Minibinder variants against the minor tail protein

The target was the minor tail protein, with the sequence: MRGPYRVNKGFLDDFDATIPLGEFRGIEFEIRSVIWCYRGTVRQFEVGLWAVVDDVRFEVASVDCCDSSIHVHRLRRSSPRDRQRDRRLIVELHEGDHGIVDNEYQVQMDWMDSHWEALARSWDDL

The starting minibinder had the sequence: MKPLTEDEKLRAKFIMGFLIRRYKKNPNPEGAESFKRNVNKFFTHPALEDLKKKLFEFVDEKLKQ

Predicted structure:
Amino acid sequence: MRGPYRVNKGFLDDFDATIPLGEFRGIEFEIRSVIWCYRGTVRQFEVGLWAVVDDVRFEVASVDCCDSSIHVHRLRRSSPRDRQRDRRLIVELHEGDHGIVDNEYQVQMDWMDSHWEALARSWDDL
Amino acid sequence: MKPLTEDEKLRAKFIMGFLIRRYKKNPNPEGAESFKRNVNKFFTHPALEDLKKKLFEFVDEKLKQ
């Protein structure tokens, strides 16, 4: 049985980027991407959709790879800190699964970009 | 002029790839302007100037189609 997926961030190089997406219902939205890399591969990531309201940022959705898994959180504007209300597992990660993480980063960035308006609608309606 | 570090090359590759894929979903004048703004924002290192020019040429050529 393989052990859990763990990264030692002391050996990783990190960088982030915030990419504006556009406006929905008068609110600006952006993707925030944070990755941790080793030898040219992504070993950990967080991809988040954020609403910007009067320079205050509200988390709308996120995909990250904590707890030895990749999962999605979806939030509501009315309950801005409730990350557990809608948490969906994408894939479990085990020791040696860094290739899955490296591949999923791009997939999840593209998913977020393709679906941000629908996510924003759900966030704002609920 | 300092050469790019390996981490800087990697960052440029990921951002470039994402921006190209994003533009291809909306290959119109608005999408091209958004692409160019982001290229200007992220590709500021002098060693990336030739790549930035090629990226601008890429969207300008696509608009002719």
């Amino acid at each position: 049985m393989r052990g859990p997926y763990r990264v030692n961030k002391g050996f990783l190089d990190d960088f982030d980027a915030t990419i504006p997406l556009g406006e929905f219902r008068g609110i600006e939205f952006e993707i925030r991407s944070v990755i941790w890399c080793y030898r040219g591969t992504v070993r950990q990531f967080e991809v988040g959709l954020w609403a910007v309201v009067d320079d205050v940022r509200f988390e709308v959705a996120s995909v990250d790879c904590c707890d030895s898994s990749i999962h999605v959180h979806r939030l509501r504007r009315s309950s801005p800190r409730d990350r557990q209300r809608d948490r969906r597992l994408i894939v479990e990660l085990h020791e040696g699964d860094h290739g899955i993480v490296d591949n999923e980063y791009q997939v999840q960035m593209d998913w977020m970009d393709s679906h941000w308006e629908a996510l924003a609608r759900s966030w704002d309606d609920l | 002029m300092k050469p790019l570090t390996e981490d800087e090359k990697l960052r440029a590759k990921f951002i470039m790839g994402f921006l190209i894929r994003r533009y291809k979903k909306n290959p119109n004048p608005e999408g091209a302007e958004s692409f160019k703004r982001n290229v200007n924002k992220f590709f500021t290192h002098p060693a990336l100037e030739d790549l930035k020019k090629k990226l601008f040429e890429f969207v300008d050529e696509k608009l002719k189609q």

All structures and binding outcomes here are predictions, with no experimental backing.

The first trial, K25→R/N38→W in the binder, gave a far poorer predicted binder than the start. Binder K25, on the first helix, had formed a salt bridge with target D113 and a hydrogen bond with S114, while binder N38, on the second helix, only grazed target I19 and P20. The variant could not be placed reliably on the target, and the trial did not separate the two substitutions. The start remained the running best.

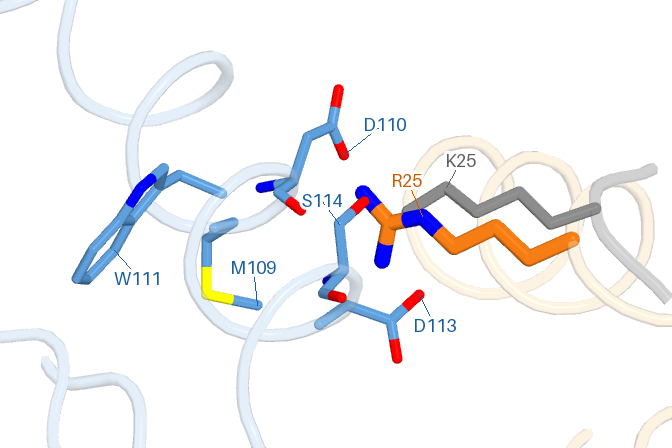
K25→R is overlaid on the earlier pose near target D110, D113 and S114, with the old side chain gray, the new one orange and target residues blue. Only one of the repeated predictions is pictured each time, with dashes for its possible hydrogen bonds; the discussion ignores those that don't recur across predictions.

With R11→K, predicted binding was improved. On the first helix, the lysine kept the arginine's contact with target F15 and added a hydrogen bond to the backbone of target D16. The shorter side chain may have brought its charged tip to a better distance from that strand. This variant became the running best.

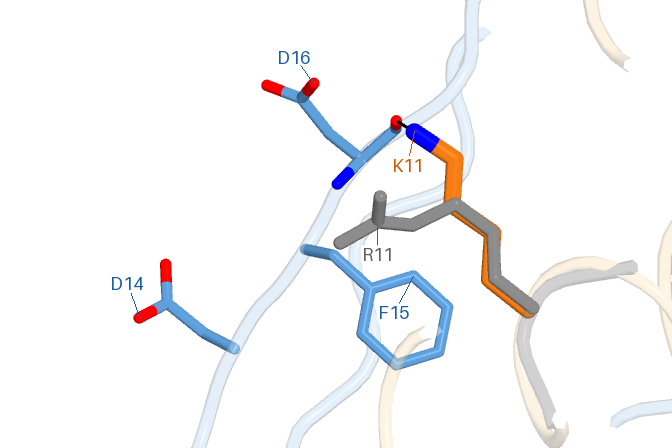
R11→K is shown beside target D14, F15 and D16.

F42→H left predicted binding about unchanged. The phenylalanine, on the second helix, had rested against target A17 and I19. Histidine kept the A17 contact and exchanged I19 for a hydrogen bond to the backbone of target T18, so the polar gain plausibly offset the lost packing. The binder retained F42.

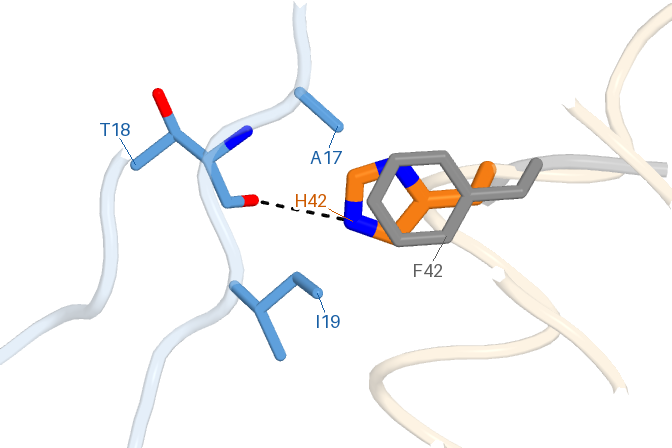
F42→H is shown with target A17, T18 and I19.

F18→Y/R22→D was strongly disfavored by the calculation. On the first helix, binder F18 had packed against target I19, M109 and D113. Binder R22 had formed a salt bridge with target D113, lain against L21 and hydrogen-bonded to its backbone. No dependable complex emerged, and the pair was dropped. Aspartate could have repelled target D113, but the tyrosine may also have contributed.

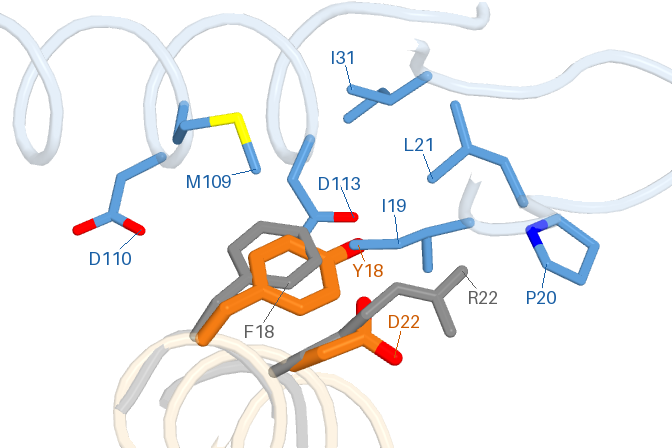
F18→Y/R22→D is overlaid on the earlier pose among target I19, L21, M109 and D113.

K11→R/R21→W came out far behind in the prediction. The first substitution undid the lysine that reached the backbone of target D16. The second removed a first-helix salt bridge to target D110, which a neutral indole cannot supply. The variant's placement was uncertain, and the cost of tryptophan could not be separated from that of the reversion. Neither was kept.

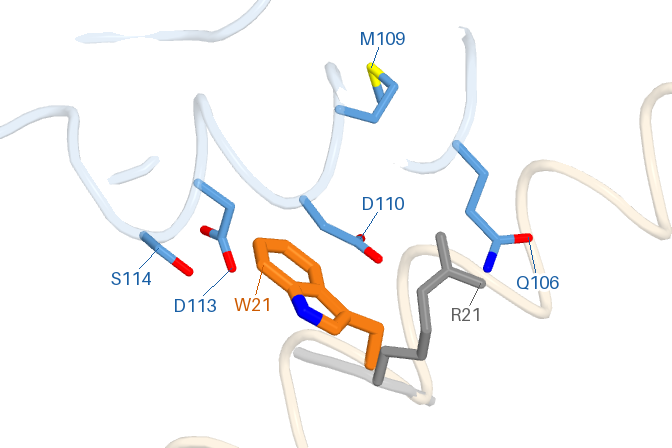
R21→W is overlaid on the earlier pose near target Q106, M109 and D110.

R22→M, made alone, sharply reduced predicted binding. Methionine is long and flexible, but it can reproduce neither the arginine's salt bridge to target D113 nor its hydrogen bond to the L21 backbone. The calculation found no convincing arrangement, suggesting that nonpolar packing was insufficient here.

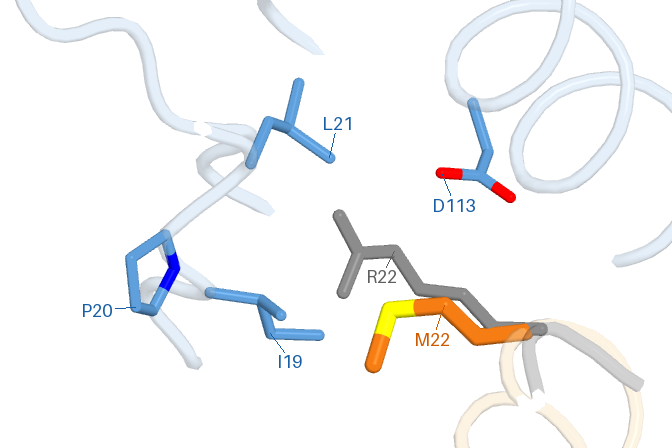
R22→M is overlaid on the earlier pose beside target L21 and D113.

R22→E gave a much poorer predicted binder than the running best. It put a negative charge where arginine had paired with target D113, and the complex was left poorly defined. Repulsion was plausible, although the methionine result suggested that losing the arginine was damaging enough. The binder kept R22.

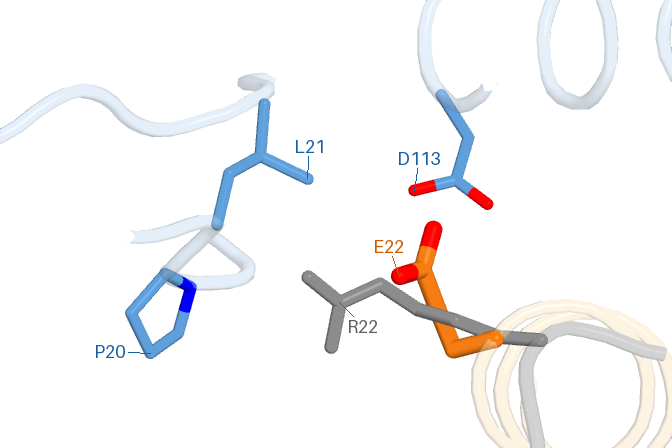
R22→E is overlaid on the earlier pose beside target P20, L21 and D113.

K25→R on its own was favored by the calculation and joined K11 in the running best. Arginine preserved the lysine's links to target D113 and S114 and added a salt bridge to D110, probably because its broad guanidinium group could span acids on neighboring helical turns. Elsewhere, binder F14 gained contact with target C37, and binder K41 with target P20. Binder R22 lost its contacts with target L21 and its packing against D113, but kept the salt bridge. In hindsight, the first trial's loss pointed to N38→W, alone or in that combination.

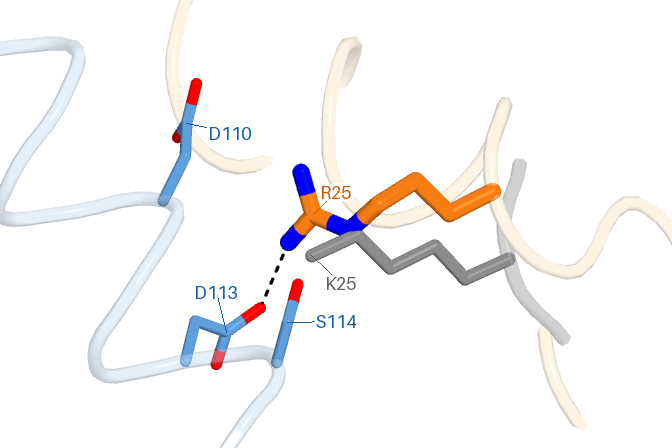
K25→R is shown with target D110, D113 and S114.

After K11→L/R22→Y, predicted binding was greatly reduced. A leucine side chain cannot hydrogen-bond to the backbone of target D16, and tyrosine has no positive charge to offer target D113. Either loss could have mattered, and there was no trustworthy model of the complex to consult. The running best stood.

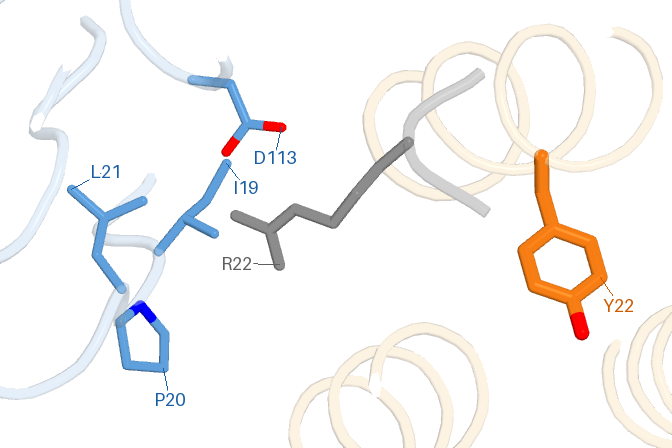
R22→Y is overlaid on the earlier pose near target I19, L21 and D113.

The prediction put L10→R/R22→E far behind. Binder L10, on the first helix, had leaned on target F15, and binder R22 had paired with target D113. The variant had no well-defined position and was set aside. Since R22→E had already been costly alone, the trial said little about arginine at binder position 10.

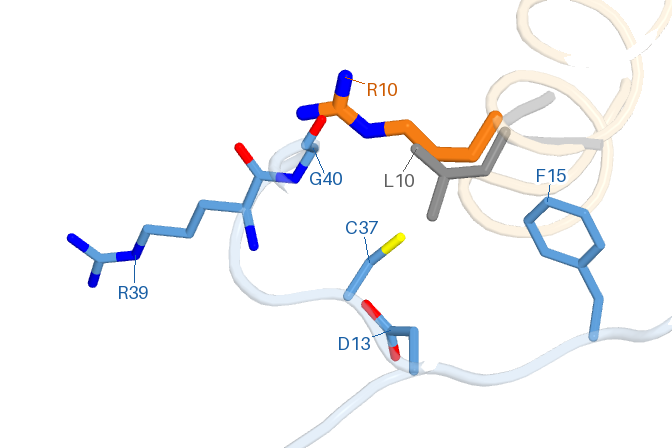
L10→R is overlaid on the earlier pose near target D13, F15, C37 and R39.

K41→D made no appreciable difference to predicted binding. The lysine, on the second helix, had touched target P20, whereas aspartate made no persistent contact. That a charge reversal was tolerated suggested that this position contributed little. The substitution was not carried forward.

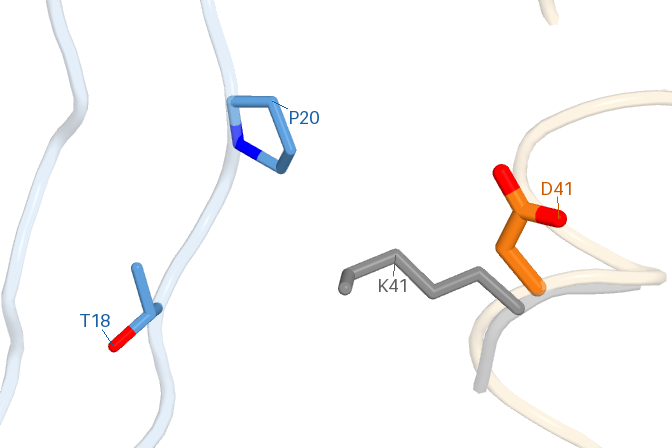
K41→D is shown with target T18 and P20.

D7→Q/Y23→F came out ahead in the prediction, and both first-helix substitutions entered the running best. Binder D7 had sat close to the like charge of target D13. Glutamine removed that pairing and formed a hydrogen bond with the backbone of target D14. Neither tyrosine nor phenylalanine at binder position 23 engaged the target consistently. The contacts thus offered an explanation only at position 7, but neither substitution was tested alone.

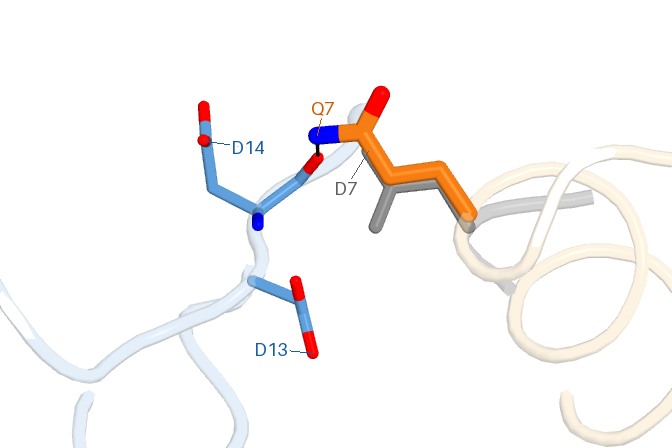
D7→Q is shown beside target D13 and D14.

R22→M, repeated on this running best, was heavily disfavored by the calculation. Here the arginine had packed against target D113 and formed a salt bridge with it, without contacting target L21. Methionine still left the complex unresolved, which implicated the D113 interaction more than the earlier backbone hydrogen bond. The arginine stayed.

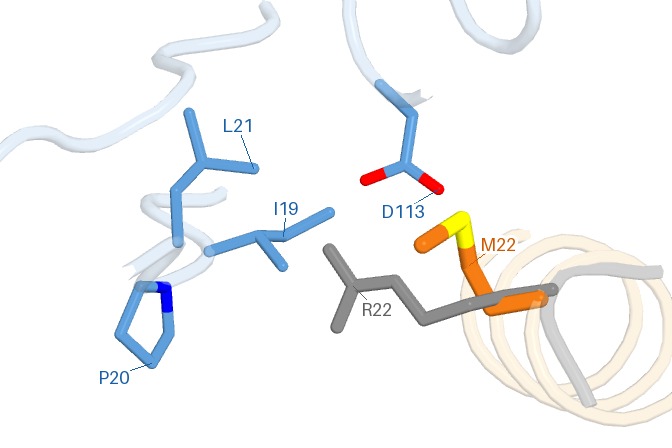
R22→M is overlaid on the earlier pose among target I19, P20, L21 and D113.

With N38→F, predicted binding was essentially level with the running best. The asparagine had only brushed target P20, while phenylalanine settled against both I19 and P20. The contacts did not explain why this extra packing brought no gain, and the binder retained N38.

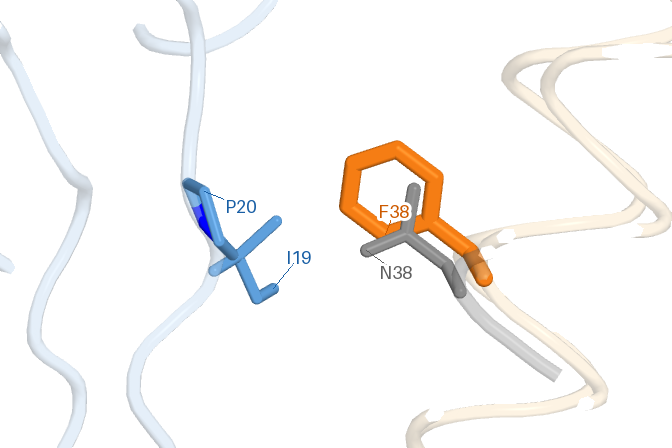
N38→F is shown with target I19 and P20.

F18→Y/N38→F produced a far poorer predicted binder and was not adopted. Binder Y18 kept the contacts with target I19, M109 and D113 and even added a hydrogen bond to D113, while binder F38 lay against target P20. These contacts did not account for the loss. Because N38→F alone had been neutral, the result pointed to the tyrosine, at least in this combination. Its hydroxyl may have been costly to bury in a partly nonpolar site.

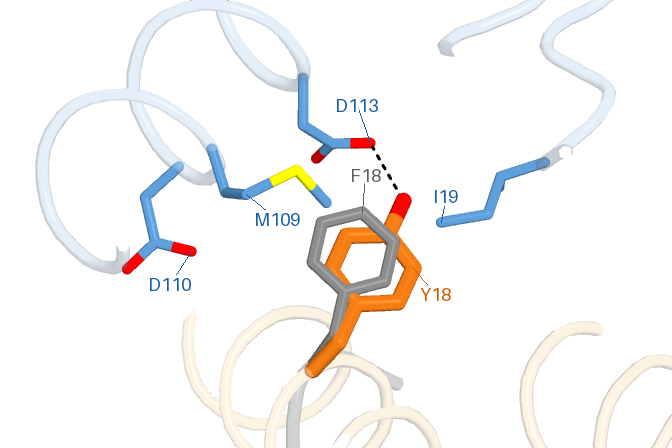
F18→Y is shown among target I19, M109, D110 and D113.

The calculation strongly disfavored L10→R/R25→K. Binder L10 had packed against target F15 and C37, a nonpolar patch likely to suit a charged group poorly. At binder position 25, lysine had previously lacked the arginine's bridge to target D110. No reliable placement was found, the share of each substitution remained unknown, and both were discarded.

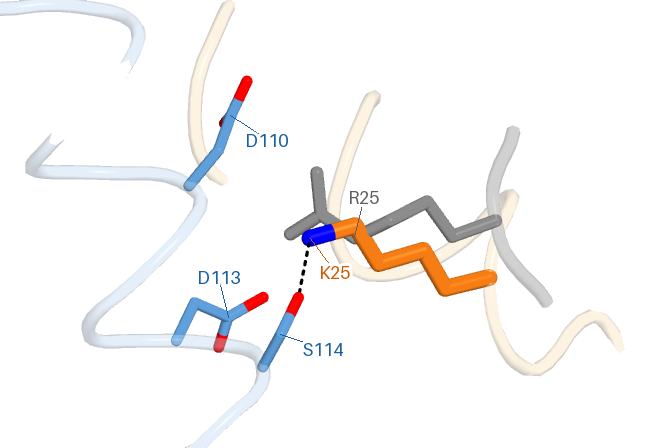
R25→K is shown with target D110, D113 and S114.

R22→N fell far behind the running best in the prediction. Asparagine is neutral and much shorter than arginine, so it could not keep the salt bridge to target D113 and probably could not match the packing there. As with every other replacement at this position, the calculation settled on no credible complex.

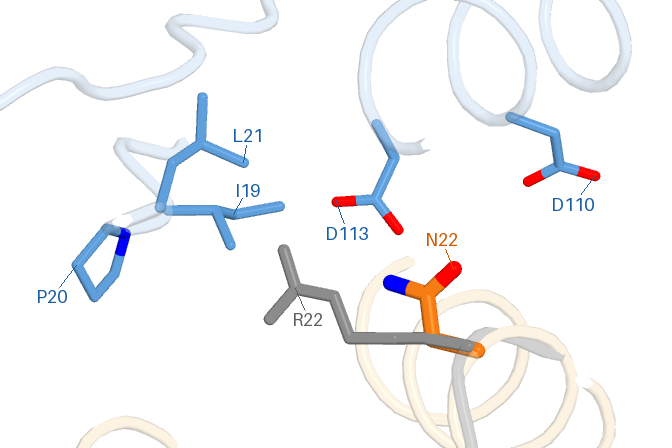
R22→N is overlaid on the earlier pose near target L21, D110 and D113.

The best design overall came from the twelfth trial and carried D7→Q/R11→K/Y23→F/K25→R. It was a far better predicted binder than the start, and its interface was modelled with confidence. Its sequence was: MKPLTEQEKLKAKFIMGFLIRRFKRNPNPEGAESFKRNVNKFFTHPALEDLKKKLFEFVDEKLKQ

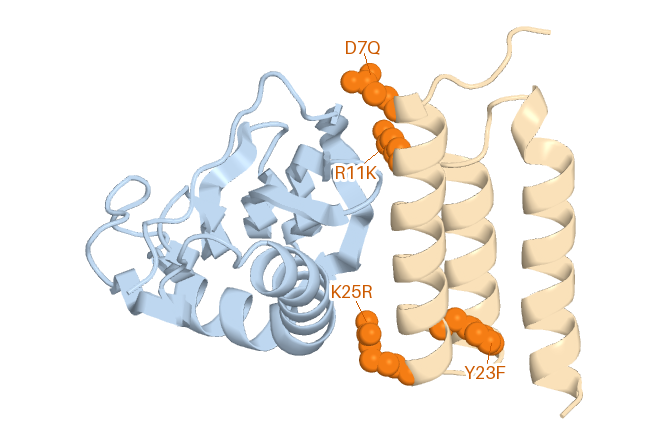
The whole final complex is shown with the target pale blue, the binder pale orange and the side chains of D7→Q/R11→K/Y23→F/K25→R as orange spheres.

Taken together, the predictions favored a binder whose first helix presented positive charge to the target's acidic helix. Binder R21 paired with target D110, binder R22 with target D113, and binder R25 with both. The evidence was strongest for arginine at position 22, and arginine also outperformed lysine at 25, while R21 was changed only alongside another substitution.

Next to these charges, the favored design used nonpolar side chains: binder L10 against target F15 and C37, binder F14 against target F15, I35, C37, V42 and Y105, binder I15 against target I19, and binder F18 against target I19 and M109. Binder F14 and I15 were never varied, so their roles rested on modelled contacts alone. Along the target's strand, binder Q7 and K11 supplied hydrogen bonds to the backbone of target D14 and D16. The second helix appeared secondary, since single substitutions at binder positions 38, 41 and 42 changed little.

The predictions argued most clearly against neutral or acidic replacements for binder R22. On the weaker evidence of paired substitutions, they also favored avoiding tyrosine at binder position 18, tryptophan at 21 or 38, arginine at 10, and an acid at 7 beside target D13.